Editing a minibinder against the repressor NrdR

The target, transcriptional repressor NrdR from Pseudomonadota: MKCPFCSHLETQVIETRVFEDAASIRRRRQCAACSKRFTTYERSDVSFPAVVKKDGRRVEYGHDKLLASFKLALRKRPVSTGRIDSAIERIEEKLLNLGLREVPSSRIGELVMRELKKLDKVAYIRFASVYRSFEGIDDFRALVDEVRK

The starting binder, a helical miniprotein of 66 residues: DRRRELLRRETERVFYLLFNIEEEEFFSFLYRFLRFLKREANEEERRYVDEVFKEEREARRAFFFQ

Predicted complex (target, then binder):
């Protein structure tokens, strides 16, 4: 790894520390040329797929956008933060395990609807009412009927 | 006119109840309104309700993850 002080290409690890979560490693390095010491952090390089919108635009996957949608759908509903977090973790695991560079936003919407259906039927209806394509109020009734069974 | 204004208000109320949440009131109101549409509304009035429904849907869609 390149030295940040003198740009020499050889630096040596002199100490390694694993954080409690085991998700990252801190290394102390020393430059072979100038002897200065600095710290680096290592994490797994695992990327979520890009999201392809209906208009063809590609955007980065955003955890906070997904969380905001769950909070909006579940506004005033008796669902704990822990259950919301677990639902998002399941979606994120599925997205990572696809092994894809891109996913259509419709795939994420389907995953969200599956999780909301388990969490709260009203939140599911709220999200589906705007996410699915409906021709009219009769198609909406069919959705509501499905959930009440 | 007055009839179309009523239909617009009732359709808007479906979404209001759904998002502001009196769960029993939402279901009760929705099914009463749907029964009214089936029995009392003509074809033009039903199409108007579908237009208002679409307007309400699009207005709320902007607030959700796409």
């Amino acid at each position: 790894m390149k030295c940040p002080f003198c740009s020499h290409l050889e630096t040596q690890v002199i100490e390694t520390r694993v954080f409690e979560d085991a998700a990252s490693i801190r290394r102390r390095r020393q430059c072979a040329a100038c002897s200065k010491r600095f710290t680096t952090y290592e994490r797994s390089d695992v990327s979520f797929p890009a999201v392809v919108k209906k208009d063809g635009r590609r955007v980065e996957y955003g955890h906070d956008k997904l969380l905001a949608s769950f909070k909006l759908a579940l506004r005033k509903r008796p669902v704990s933060t822990g259950r919301i977090d677990s639902a998002i973790e399941r979606i994120e695991e599925k997205l990572l395990n696809l092994g894809l560079r891109e996913v259509p936003s419709s795939r994420i919407g389907e995953l969200v609807m599956r999780e909301l259906k388990k969490l709260d039927k009203v939140a599911y209806i709220r999200f589906a009412s705007v996410y699915r394509s409906f021709e009219g109020i009769d198609d909406f009734r069919a959705l509501v009927d499905e959930v009440r069974k | 006119d007055r009839r179309r204004e009523l239909l617009r208000r009732e359709t808007e109320r479906v979404f209001y109840l759904l998002f502001n949440i009196e769960e029993e009131e939402f279901f009760s109101f929705l099914y009463r309104f749907l029964r009214f549409l089936k029995r009392e509304a003509n074809e033009e009035e039903r199409r108007y309700v579908d237009e208002v429904f679409k307007e309400e849907r699009e207005a709320r869609r902007a607030f959700f993850f796409q």

The site was largely helical. On the target, I125, I137, F140 and V144 offered a hydrophobic surface edged by R126, R141, D145 and R148, while L72, A73, F127 and V130 formed a second apolar patch. Loops contributed R75 to R77 and R132 to G136. All structures and changes in binding described here were predicted by a computational model, not observed in an experiment. Each mutant was made from, and compared with, the best design up to that point, called the parent sequence.

1. Changing R to V at position 57, in the binder's third helix, left predicted binding essentially unchanged. The arginine had hydrogen bonded to the target backbone at S129, V130 and R132 and rested against V130. Valine, short and without a polar group, only grazed S129 and V130. Those hydrogen bonds apparently gave little net benefit, perhaps because they meant desolvating a flexible, charged side chain. The parent sequence stayed.

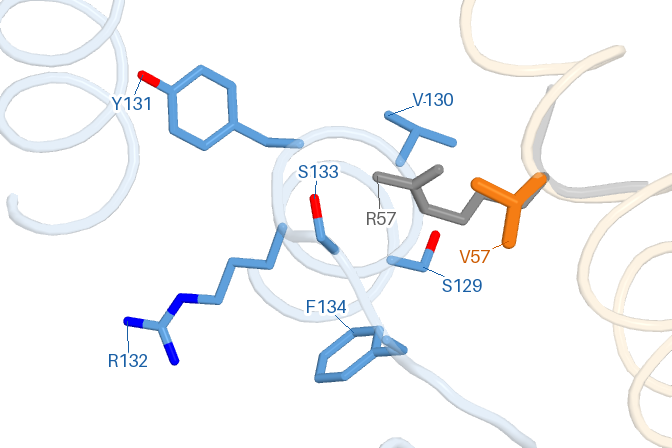
R to V at position 57 beside target residues S129 to F134, with the old side chain in gray, the new one in orange and the target's residues in blue. Here and below, any dashes link polar atoms that lie close in one sampled model; the text counts only contacts that most of the models share.

2. With N to A at position 20, in the first helix, the mutant ranked about level with the parent sequence and was not kept. The asparagine had hardly reached the target's K76 and R126, and the alanine made a backbone hydrogen bond to R126. The amide side chain seemed dispensable here.

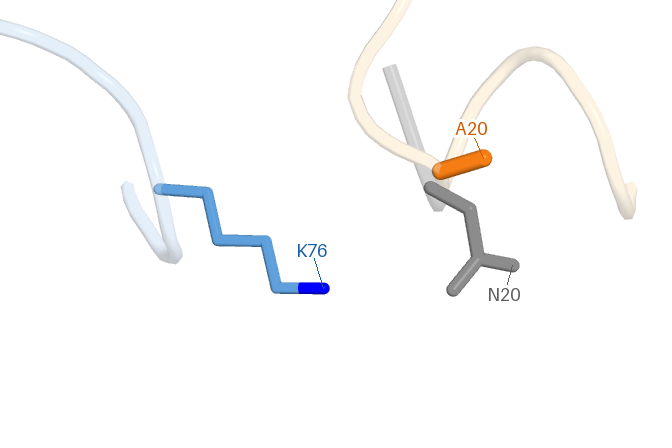
N to A at position 20, with the target's K76.

3. Combining L to G at position 18 with R to W at position 60 reduced predicted binding. The leucine, in the first helix, had lain against the target's I125 and R126 and made a backbone hydrogen bond to R126; glycine barely reached the target. In the third helix, tryptophan packed against the target's R126 and V130, where arginine had merely brushed V130. The binder's E23 also lost its salt bridge to the target's R77. Removing the leucine was a plausible cause, but this pair could not separate the edits, and neither was retained.

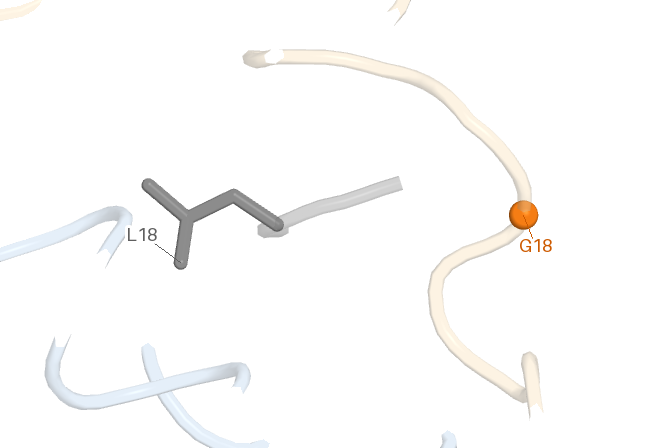
L to G at position 18, with the old binder laid onto the new pose and no target residue near enough to draw.

4. F to N at position 19 came with F to V at position 64, and the modelled interface deteriorated. The binder's F19 had packed on the target's R126 and bonded to it through the backbone, whereas asparagine made only a backbone hydrogen bond to R75. The binder's F64, late in the third helix, had covered the target's L72, A73, F127 and V130, and valine found no lasting contact. Losing either aromatic ring could have been responsible. Both edits were dropped.

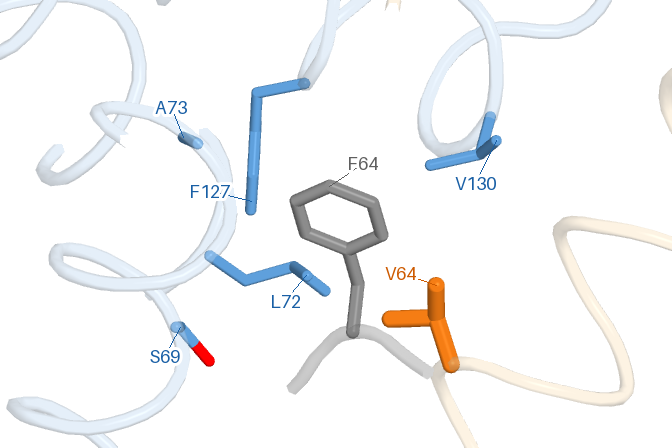
F to V at position 64, with the target's S69, L72, A73, F127 and V130.

5. The mutant carrying R to W at position 61, in the third helix, ranked worse and was discarded. The arginine had sat close to the like charge of the target's K54. Tryptophan removed that pairing and packed against the target's V130 and Y131, although the binder's Y31 lost touch with the target's V144. The local changes looked favorable and did not explain the result.

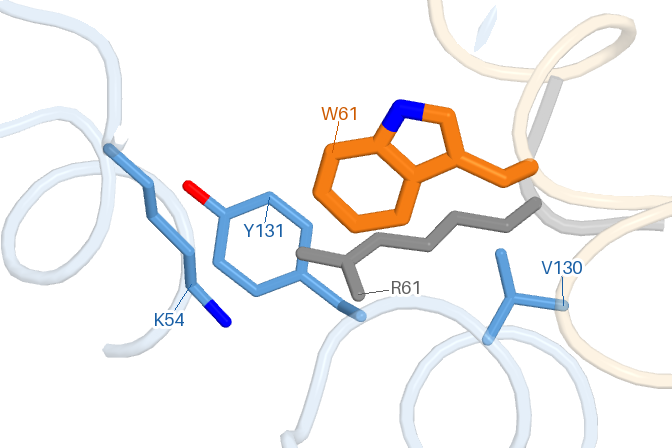
R to W at position 61, with the target's K54, V130 and Y131.

6. L to S at position 34, together with F to L at position 53, made no appreciable difference to predicted binding. In the second helix, serine exchanged packing on the target's I137 and R141 for a hydrogen bond to R141. In the third, leucine kept the phenylalanine's contacts with the target's G136 and I137 but not those with F134 and F140. Meanwhile the binder's V14 settled against the target's F140, and its F26 against I125 and V144, which may have compensated. The parent sequence stood.

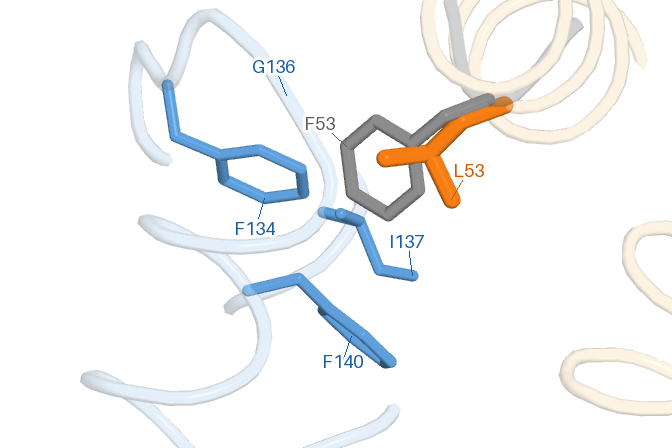
F to L at position 53, with the target's F134, G136, I137 and F140.

7. After V to Y at position 49, predicted binding was much weaker. The valine, in the third helix, had packed against the target's I137, as had the binder's F33, L34 and F53. The mutant could not be placed reliably on the target, so there were no new contacts to read. Most likely a large phenol ring did not fit this crowded spot. The edit was rejected.

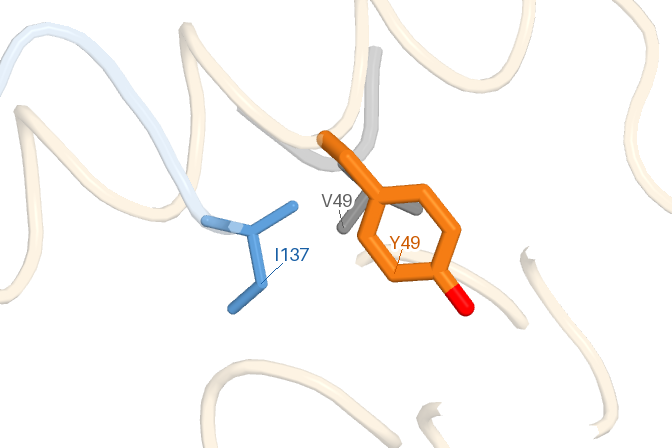
V to Y at position 49, with the target's I137.

8. F to Y at position 27 and E to D at position 45 together improved predicted binding. In the second helix, tyrosine kept the ring's contacts with the target's V144 and R148 but gave up I125. Nearby, the binder's F26 gained the target's V144, and its Y31 shifted from V144 to R141. Position 45, in the third helix, had no stable contact with either acid. Tyrosine may suit the border between an apolar patch and an arginine, but neither edit was tested alone. This mutant became the parent sequence.

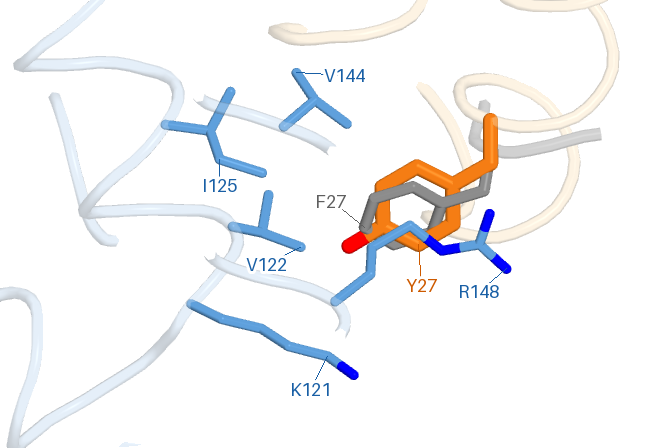
F to Y at position 27, with the target's K121, V122, I125, V144 and R148.

9. The pairing of V to E at position 14 with F to Q at position 53 ranked far worse and was set aside. The binder's V14, in the first helix, had just touched the target's F140, while its F53 had packed on F134, G136, I137 and F140. No trustworthy binding pose emerged for the mutant. Since leucine had been tolerated at 53 in mutant 6, polarity next to this hydrophobic surface was a likelier problem than the loss of the ring, though either edit could have been to blame.

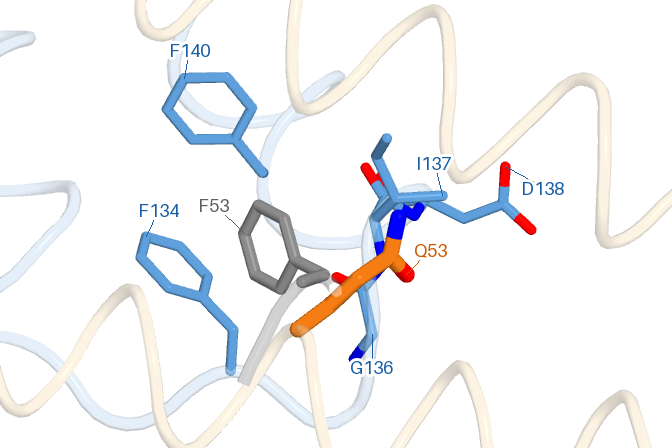
F to Q at position 53, with the mutant laid onto the earlier design's pose and the target's F134, G136, I137, D138 and F140 drawn.

10. With L to F at position 18, the modelled interface deteriorated sharply. Phenylalanine preserved the leucine's contacts with the target's I125 and R126 and reached F140 as well. Elsewhere, the binder's K54 gained a salt bridge to the target's E135, but its F26 lost V144, its Y31 lost R148 and its R57 lost the bond to S129. The larger ring may have pushed the other helices out of their best fit. Leucine was kept.

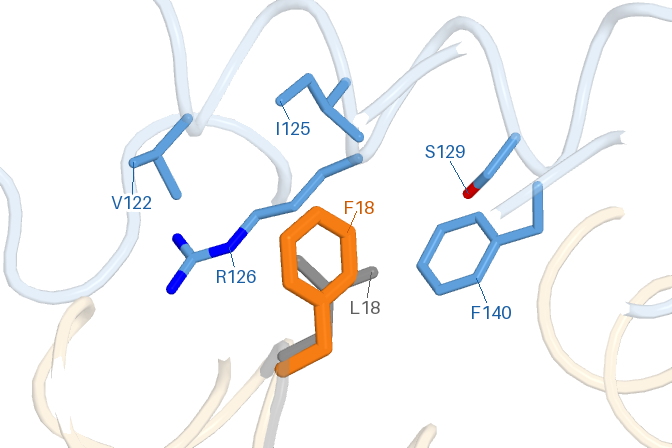
L to F at position 18, with the target's V122, I125, R126, S129 and F140.

11. Predicted binding was stronger with L to M at position 34. Methionine held on to the target's I137 and R141 and extended to D138, and the binder's neighboring L30 now packed on R141 too. A longer, unbranched side chain probably followed this partly polar surface better. Serine had been tolerated here in mutant 6, so the extra reach looked like a bonus and not a requirement. The edit joined the parent sequence.

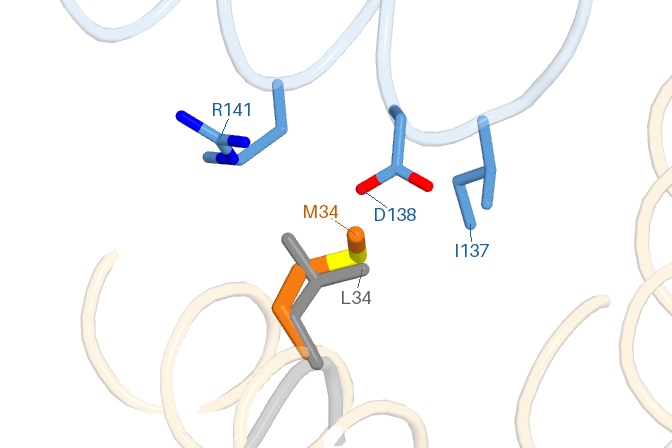
L to M at position 34, with the target's I137, D138 and R141.

12. F to H at position 63, near the end of the third helix, left the ranking much as it was. Phenylalanine had only skimmed the target's S69 and L72, and histidine skimmed L72 alone. With so little of the ring engaged, its polarity presumably mattered little. The edit was not carried forward.

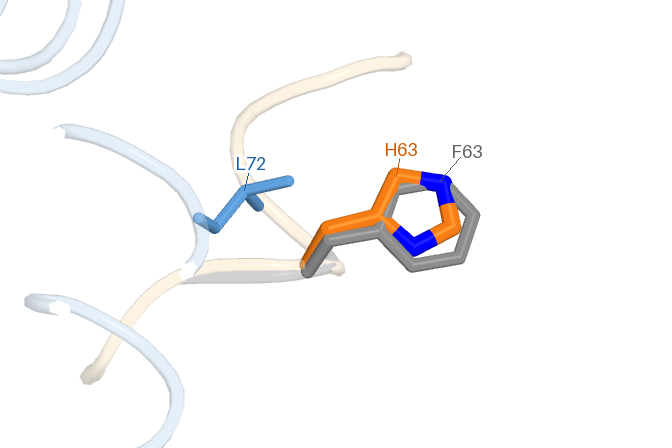
F to H at position 63, with the target's L72.

13. For Y to R at position 31, in the second helix, predicted binding was roughly unchanged. The tyrosine had packed against the target's R141, D145 and R148 and hydrogen bonded to D145. Arginine lost all of this and put a positive charge near R148. The contacts did not explain why that cost so little. The parent sequence kept its tyrosine.

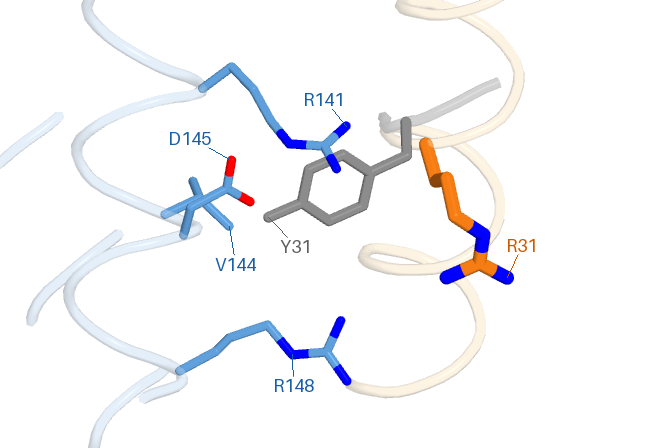
Y to R at position 31, with the target's R141, V144, D145 and R148.

14. L to G at position 18, this time alone, greatly reduced predicted binding. Glycine again gave up the packing on the target's I125 and R126 and the backbone bond to R126. The binder's L30 and R57 also lost contacts, and a new salt bridge from its E24 to the target's R148 did not make up the difference. Glycine probably both left a gap and loosened the first helix. With phenylalanine also faring badly, the position seemed to need a side chain of about leucine's size, and leucine stayed.

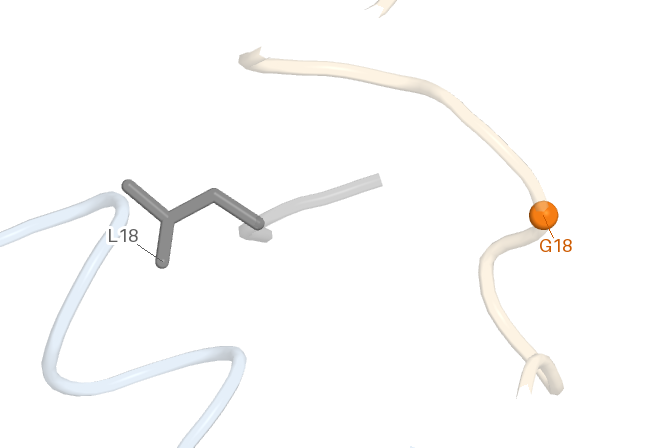
L to G at position 18, shown with the old binder laid onto the new pose, where no target residue lies close enough to appear.

15. The mutant with I to G at position 21 ranked better and became the parent sequence. This residue lay in the loop between the binder's first two helices, and neither version made a persistent contact with the target, so the interface offered no direct explanation. Glycine can adopt backbone angles that a beta-branched residue disfavors, and it may have eased the turn.

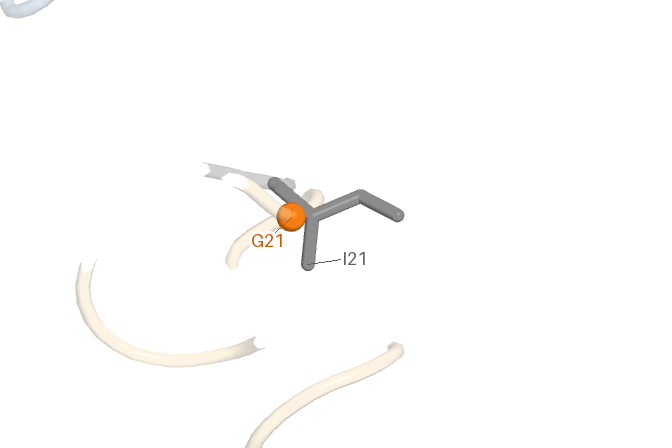
I to G at position 21, with no target residue within drawing distance.

16. F to Y at position 19 left predicted binding about the same. Tyrosine still packed on the target's R126 and added hydrogen bonds to S129 and the R126 backbone, but the binder's backbone bond to R75 disappeared. The polar gains and losses may have cancelled, with either ring serving to cover the arginine. The edit was not adopted.

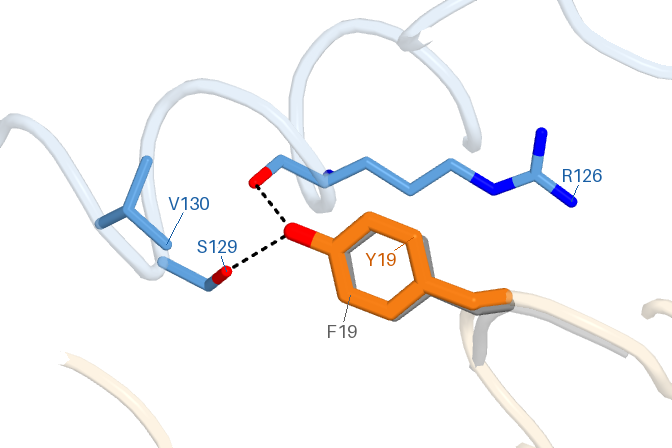
F to Y at position 19, with the target's R126, S129 and V130.

17. With E to S at position 23, early in the second helix, the modelled interface was neither clearly better nor worse. Glutamate had formed a salt bridge with the target's R77 and packed on V122, and serine scarcely reached either. The binder's Y27 picked up the target's I125. That may have offset the loss, or the salt bridge may have been worth little in competition with water. The parent sequence was retained.

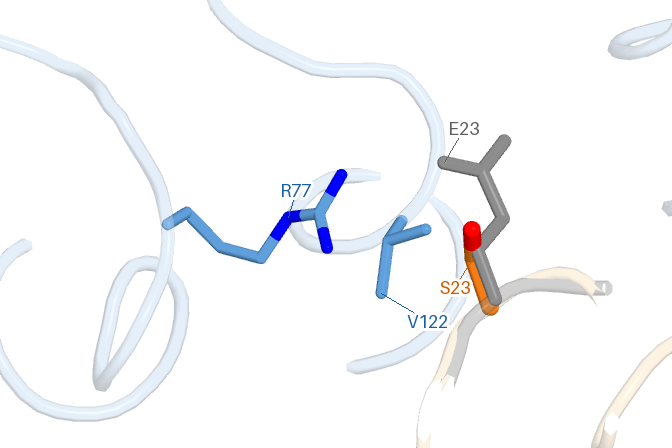
E to S at position 23, with the target's R77 and V122.

18. L to Y at position 18 was combined with F to L at position 63, and predicted binding was far weaker. Tyrosine hydrogen bonded to the target backbone at I125 and R126 and spread its packing to S129, F140 and V144, while the new leucine packed on the target's L72. However, the binder's F19 lost its bond to the target's R75, its E23 lost the salt bridge to R77, and its F26 lost I125. Given mutant 10, excess bulk at 18 was the likelier cause, though it was not isolated here. Neither edit was kept.

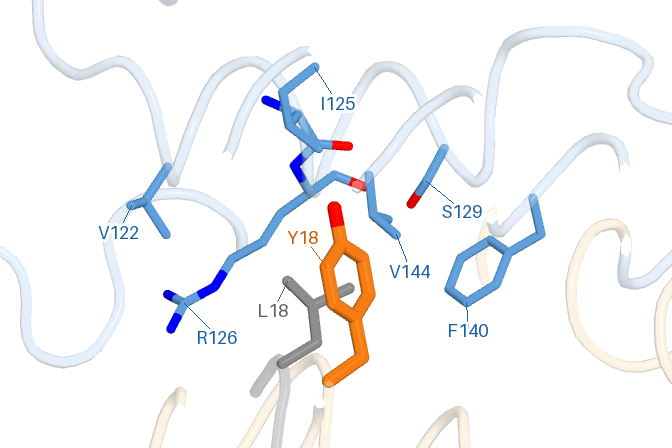
L to Y at position 18, with the target's V122, I125, R126, S129, F140 and V144.

The best design overall was mutant 15, which carried I to G at position 21, F to Y at position 27, L to M at position 34 and E to D at position 45. It ranked far better than the starting binder, and its interface was modelled with confidence.

Its sequence: DRRRELLRRETERVFYLLFNGEEEEFYSFLYRFMRFLKREANEEDRRYVDEVFKEEREARRAFFFQ

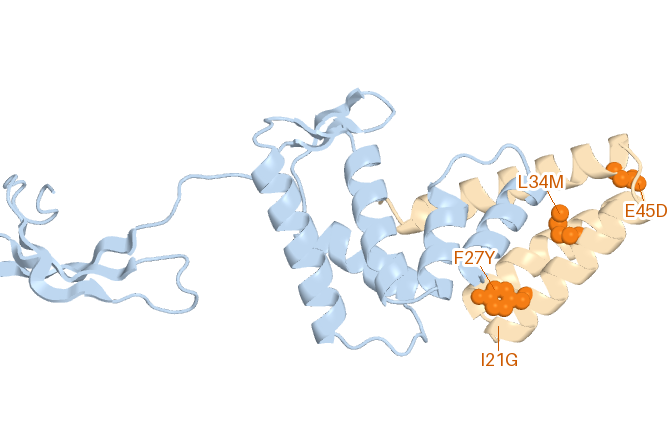
The whole final complex, with the target in pale blue, the binder in pale orange and the side chains that differ from the start as orange spheres.

For this target, the predictions favored a closely fitted hydrophobic face. The clearest preference was for leucine at binder position 18, against the target's I125 and R126; glycine and aromatic rings both fared badly. The binder's F26 and L30 lay across the target's V144, and its F33, M34, V49 and F53 surrounded the target's I137. There the model favored flexible methionine at 34, valine over tyrosine at 49 and, less certainly, apolar residues at 14 and 53. Aromatic rings at 19, against the target's R126, and at 64, on the patch around its L72 and F127, looked worth keeping, although they were only removed together. Glycine was favored in the loop at 21, and tyrosine at 27 and aspartate at 45 were supported as a pair. The polar contacts of the binder's E23, Y31 and R57 could each be given up at little predicted cost. What the predictions warned against was emptying position 18 or adding bulk at 18, 49 or 61, even where the larger side chain touched more of the target.